Interviewer: The target is a DUF1499 domain-containing protein from a Caldilineaceae bacterium: MNSLAPCPDSPNCVSSQANPKDETHYMPPMAFEGSTADAKAKLLRIVNELPRTTVVEDRADYLHVEFRSLIFRFVDDVEFSIDEANHVVHFRSAARSGYSDLGVNRKRMQTIHEKFTGGMPNLV

The starting nanobody, numbered sequentially along its chain, is: QVQLVESGGGLVQAGGSLRLSCAASGSISSISAMGWYRQAPGKQRELVAVIISPDNTKYADSVEGRSTISSDNAKNTVYLQLSSLKPEDTAVYYCNAENLLALTPDDDLGYWGQGTQVTVSS

Here is the predicted structure of the unmutated complex.
Amino acid sequence: MNSLAPCPDSPNCVSSQANPKDETHYMPPMAFEGSTADAKAKLLRIVNELPRTTVVEDRADYLHVEFRSLIFRFVDDVEFSIDEANHVVHFRSAARSGYSDLGVNRKRMQTIHEKFTGGMPNLV
Amino acid sequence: QVQLVESGGGLVQAGGSLRLSCAASGSISSISAMGWYRQAPGKQRELVAVIISPDNTKYADSVEGRSTISSDNAKNTVYLQLSSLKPEDTAVYYCNAENLLALTPDDDLGYWGQGTQVTVSS
Repeated sequence: MNSLAPCPDSPNCVSSQANPKDETHYMPPMAFEGSTADAKAKLLRIVNELPRTTVVEDRADYLHVEFRSLIFRFVDDVEFSIDEANHVVHFRSAARSGYSDLGVNRKRMQTIHEKFTGGMPNLV
Repeated sequence: QVQLVESGGGLVQAGGSLRLSCAASGSISSISAMGWYRQAPGKQRELVAVIISPDNTKYADSVEGRSTISSDNAKNTVYLQLSSLKPEDTAVYYCNAENLLALTPDDDLGYWGQGTQVTVSS
């Protein structure tokens, strides 16, 4: 339940459960304080602010969100697994197909991580 | 604020080839995917091909093996080489672009060119 699928060899996947030495796929998990419910509510708020998202599975400690592109309808899957014992949110963000995504999945998770850890950037 | 201009369409005999070009201009730094849709008279638009990077291309089944999409980043231009053309390839071909990393609704933009006619004679 708390284990997310490993990333494939292709660079269009990032995971907080990848080997930390795997610079292609690894990103650190997101620390949180408070309850699992508080962390999930915050994730849902963040996801709902991003374009073209669909929550396809919502459980107490897990979210699966599809990101679908406007013109060519590419789908990326973002999964969150909330580990209350260690106070971190684990994640996997991956394209369903293709090889290089030009860093889209990593940039998405960087944006989500920044919003989750407390501050909206003043970039808008 | 992004303009897409297609060229290279025209009349060609069945079995022939064409290369379509799409030049992008304007605020193109955020564009991460470019490609082509086509629309034949009385039919819905359908994807033809899309390129994100040289290692990440996708083709419709109807043109796979007969088409190649490529890019020239120095010219901000995407090409669609079509070969072994059939009368059913007759359509208006539209260049398209989008930002795959839209972080806000304001960034969630997609673009369409005006289209170039390809006519394949039987």

Designer: All structures and binding changes here are computed predictions, not laboratory measurements.

Interviewer: Binder L100, in CDR3, rests against target F74. What does L100M do?

Designer: It is predicted to be harmless but no improvement, so the starting design remains the current lead. Methionine keeps the F74 contact, probably because it is similarly sized and hydrophobic.

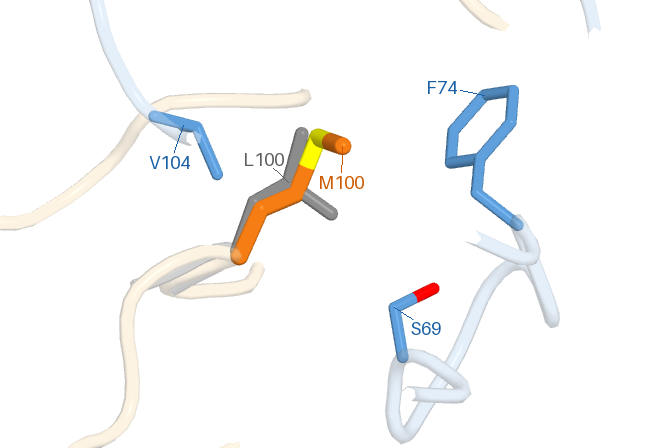
L100M is shown with the old side chain in gray, the new one in orange, and target S69, F74 and V104 in blue. Throughout, dashed lines are the polar contacts of just the one model drawn; only those that persist from model to model count as bonds in the text.

Interviewer: Also in CDR3, D108 touches target P51 and forms a salt bridge with target R52. What about D108Y?

Designer: That swap is predicted to destabilize the complex. Tyrosine finds no lasting partner. Binder L109 now reaches target R52 and L70, but apparently cannot make up for the missing charge pair.

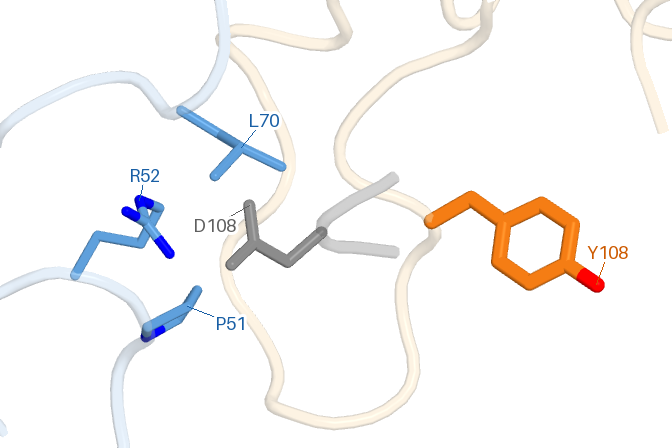
D108Y is shown with target P51, R52 and L70.

Interviewer: And I52R/P105Y? In CDR2, I52 lies against target F74 and L102, while P105 in CDR3 grazes target E49 and P51.

Designer: The pair is predicted to be harmful. The arginine keeps F74, meets target D101 and forms a salt bridge with target D76, but loses L102. The tyrosine makes no stable contact. Losing hydrophobic packing may outweigh the new bridge, though either swap could be responsible.

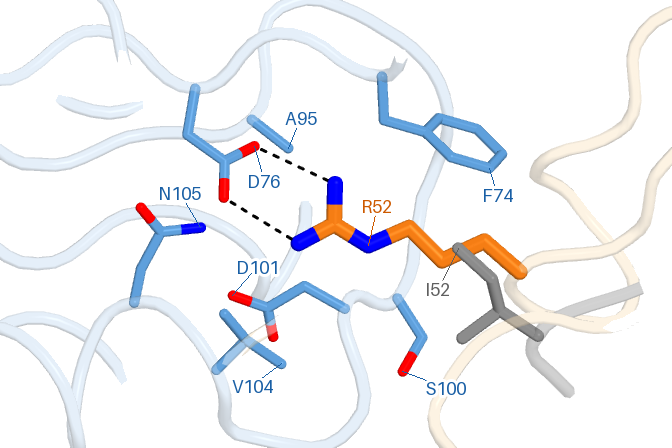
I52R is shown with target residues including F74, D76 and D101.

Interviewer: E98 in CDR3 hydrogen-bonds to target S69 and the backbone of L70, I71 and F72. How does E98Y fare?

Designer: It is predicted to destabilize the complex severely. No reliable binding arrangement emerges. A carboxylate can accept several hydrogen bonds from one loop, which a bulky tyrosine probably cannot reproduce.

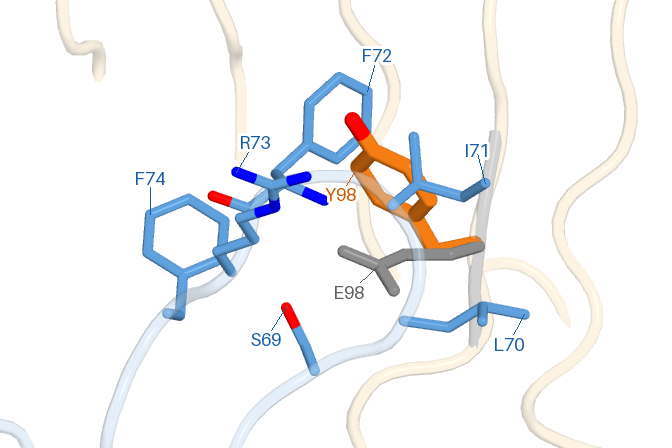
E98Y is overlaid on the earlier design's pose beside target residues S69 through F74.

Interviewer: What if binder I52, against target F74 and L102, becomes proline?

Designer: I52P is predicted to be very harmful, leaving the binder's placement uncertain. Proline restricts the backbone and lacks an amide hydrogen, so it may distort CDR2.

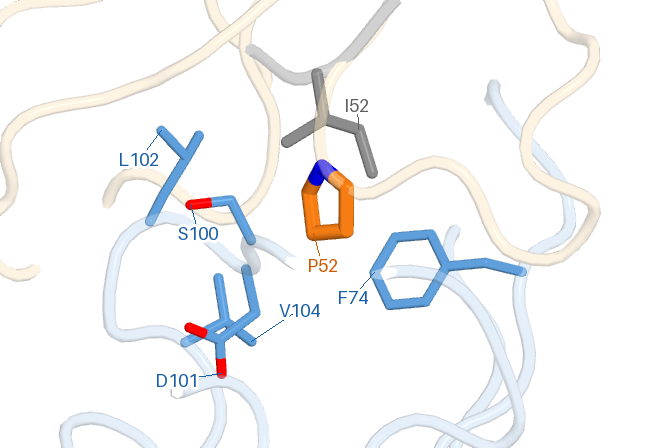
I52P is shown with target residues including F74, D101 and L102.

Interviewer: N96 in CDR3 touches target I71 and F72. What happens with N96Y/D108Y, which also replaces the aspartate paired with target R52?

Designer: This mutant is predicted to destabilize the complex greatly, and its contacts cannot be trusted. D108Y alone does less damage, suggesting that tyrosine at 96 adds to the problem, perhaps through crowding.

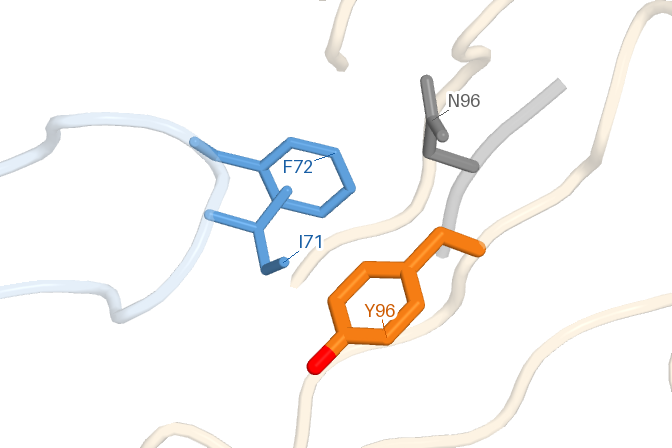
N96Y is shown with target I71 and F72.

Interviewer: L100P/D108E changes the binder residues facing target F74 and R52, respectively. What is the result?

Designer: Together they are predicted to be very harmful, with no dependable model of the complex. Since glutamate keeps the charge and position 100 tolerates methionine, I suspect proline disrupts CDR3. The longer acid could also contribute.

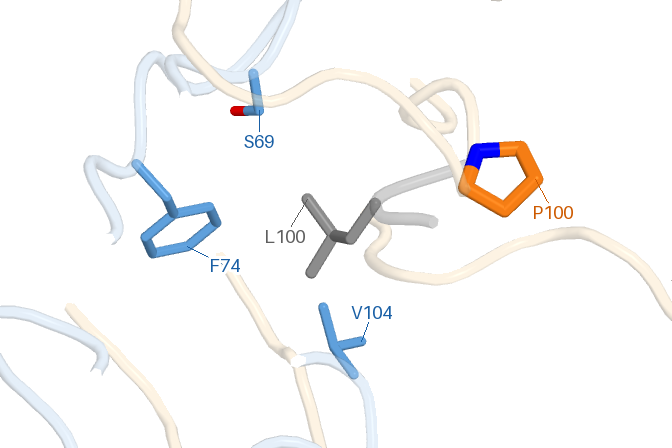
L100P is overlaid on the earlier design's pose beside target S69, F74 and V104.

Interviewer: S32 in CDR1 only brushes target L102. What does S32K change?

Designer: It is predicted to be harmless, without a gain, and is not kept. Lysine lies against L102, while binder N56 loses its packing against target S100. An added contact need not improve the whole interface.

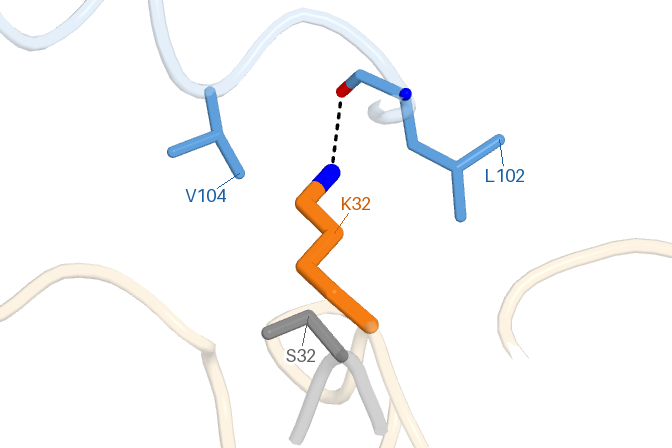
S32K is shown with target L102 and V104.

Interviewer: How about G35W/N56E? G35 in CDR1 skims target F72. N56 in CDR2 touches target G98 and S100, hydrogen-bonding to the latter's backbone.

Designer: These swaps are predicted to destabilize the complex sharply. The binder has no convincing placement, so the cause is unclear. Tryptophan may not fit where glycine sits, or glutamate may break the backbone hydrogen bond.

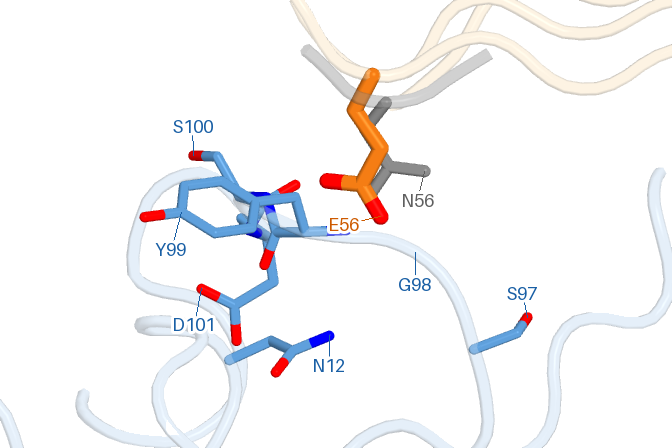
N56E is overlaid on the earlier design's pose beside target residues including G98, Y99 and S100.

Interviewer: S53 in CDR2 touches target L102, and G110 in CDR3 hardly reaches target L70 and I71. What does S53T/G110A do?

Designer: It is predicted to stabilize the complex and becomes the current lead. Threonine keeps L102, and alanine settles against L70 and I71. Binder E98 gains a salt bridge to target R52 but loses its hydrogen bond to S69. Binder K58 bonds to the backbone of target R73, while framework W112 loses target I71. Each swap adds a methyl group that may improve packing, but neither can be credited alone.

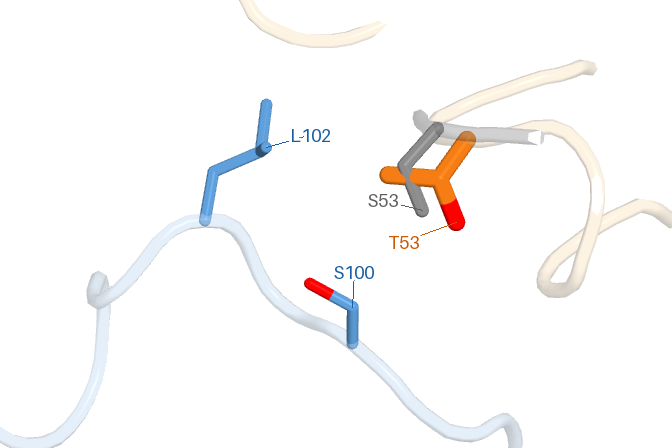
S53T is shown with target S100 and L102.

Interviewer: The binder's new T53 sits against target L102. What about T53I?

Designer: That is predicted to be harmful, so threonine stays. Although more hydrophobic, isoleucine only grazes L102. Serine and threonine both maintain the contact, suggesting that a small, polar side chain fits better.

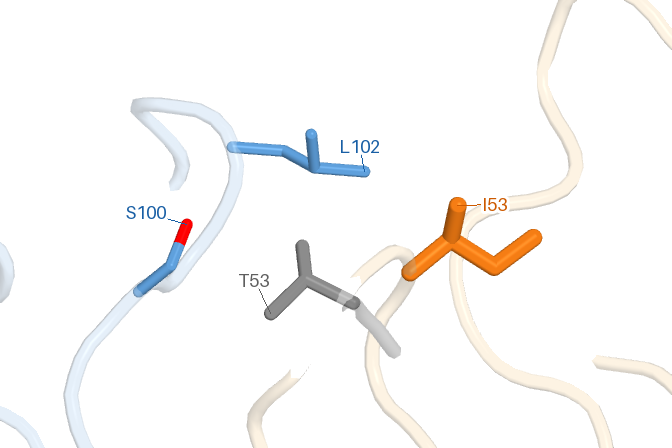
T53I is shown with target S100 and L102.

Interviewer: L101 in CDR3 lies along V104, K107 and R108 on a target helix. How does L101D do?

Designer: It is predicted to destabilize the complex. Aspartate keeps V104 and forms a salt bridge with K107, but loses R108. Lysine and arginine have long hydrocarbon stems, and covering those seems more valuable here than pairing a charge.

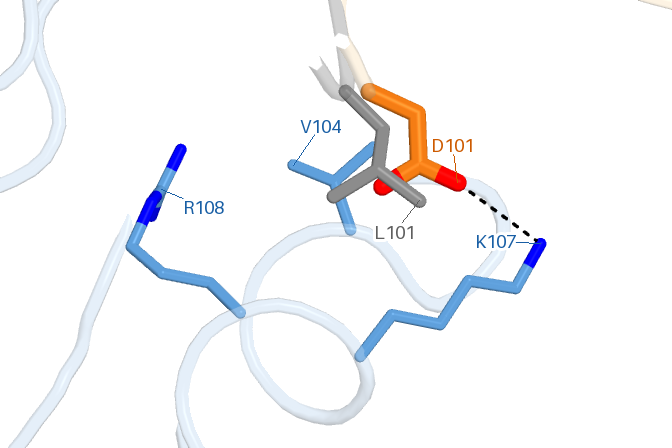
L101D is shown with target V104, K107 and R108.

Interviewer: L101T/D108N replaces that same leucine and the aspartate touching target P51, R52 and L70. What follows?

Designer: The mutant is predicted to be very harmful. Threonine retains target V104 and K107 but not R108, and asparagine has no persistent contact. Target R52 loses its salt bridges to both binder positions 98 and 108. Reduced helix coverage and lost charge pairing may both matter.

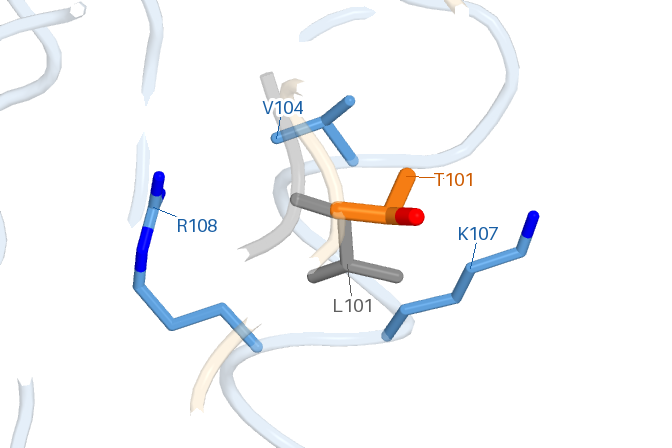
L101T is shown with target V104, K107 and R108.

Interviewer: I31 in CDR1 has no consistent contact with the target. What does I31F do?

Designer: It is predicted to be helpful and joins the current lead. Phenylalanine reaches target L102, V104 and K107. Its larger ring probably spans a gap that isoleucine cannot, extending the hydrophobic patch covered by binder L101.

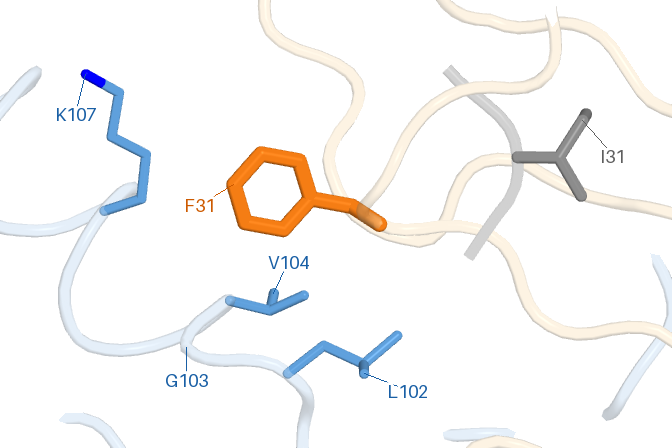
I31F is shown with target L102, G103, V104 and K107, with the old binder overlaid on the new pose.

Interviewer: Binder I52 now touches target F74, D101 and L102. What about I52L?

Designer: This swap is predicted to stabilize the complex and is carried forward. Leucine keeps target D101 and L102, while binder A33 picks up the F74 contact it gives up. Binder D55 and K58 gain hydrogen bonds to target Y99 and S97, respectively, though binder E98 loses its bond to target F72. Leucine may let CDR2 settle differently without arginine's charge or proline's rigidity.

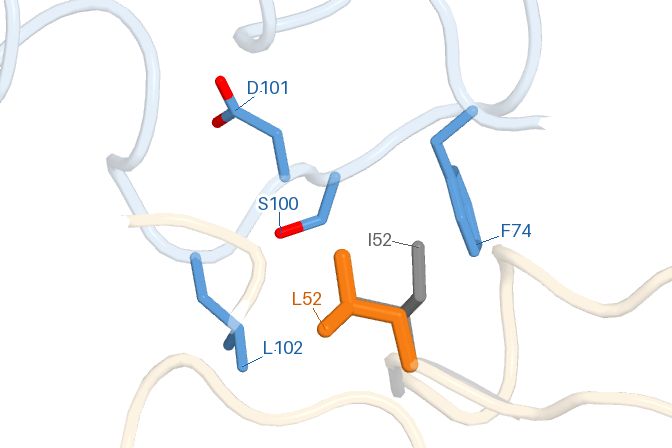
I52L is shown with target F74, S100, D101 and L102.

Interviewer: Binder N96 still rests on target I71 and F72. How does N96R fare?

Designer: It is predicted to be harmful, so asparagine stays. Arginine touches the same pair, and hydrogen bonds elsewhere are both gained and lost. The contacts do not clearly explain the result, though a large, charged group may suit this hydrophobic spot poorly.

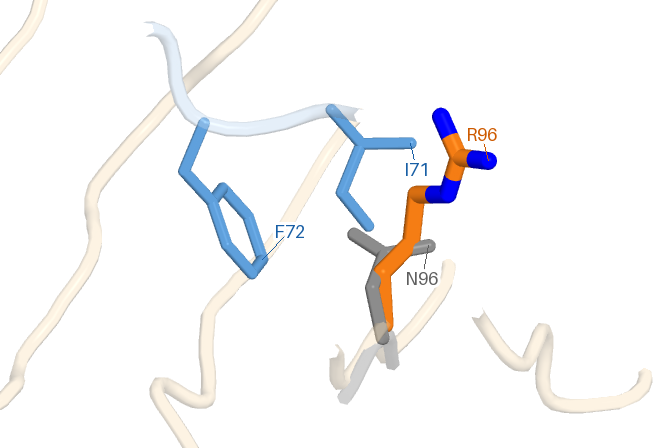
N96R is shown with target I71 and F72.

Interviewer: Which design comes out best overall?

Designer: I31F/I52L/S53T/G110A, which is predicted to stabilize the complex greatly compared with the start. Its sequence is: QVQLVESGGGLVQAGGSLRLSCAASGSISSFSAMGWYRQAPGKQRELVAVILTPDNTKYADSVEGRSTISSDNAKNTVYLQLSSLKPEDTAVYYCNAENLLALTPDDDLAYWGQGTQVTVSS

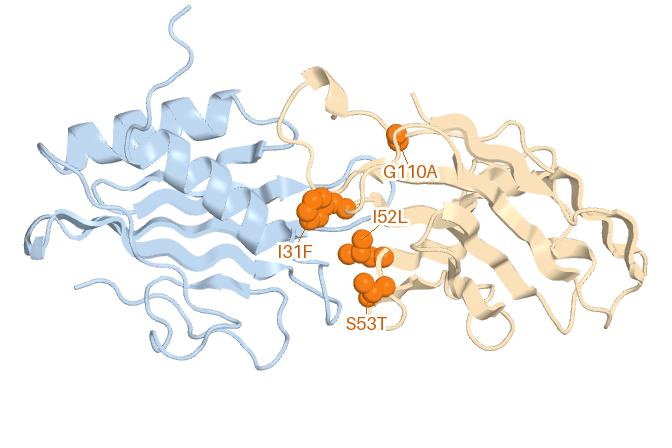
The final complex is shown with the target in pale blue, the binder in pale orange and the changed side chains as orange spheres.

Interviewer: What does this target want from a binder?

Designer: The predictions favor hydrophobic cover for target I71, F72 and F74, supplied by binder A33, V50, L100 and A110 along with framework Y37, L47 and W112. They also favor two binder acids: E98 to hold that loop's backbone, and both E98 and D108 to pair with target R52.

Around target L102 and the helix carrying V104, K107 and R108, they favor an aromatic ring at binder position 31, leucines at 52 and 101, and a small residue such as threonine at 53. They argue against bulky replacements at 96 or 98, proline at 52 and possibly 100, and giving up hydrophobic packing just to gain a salt bridge.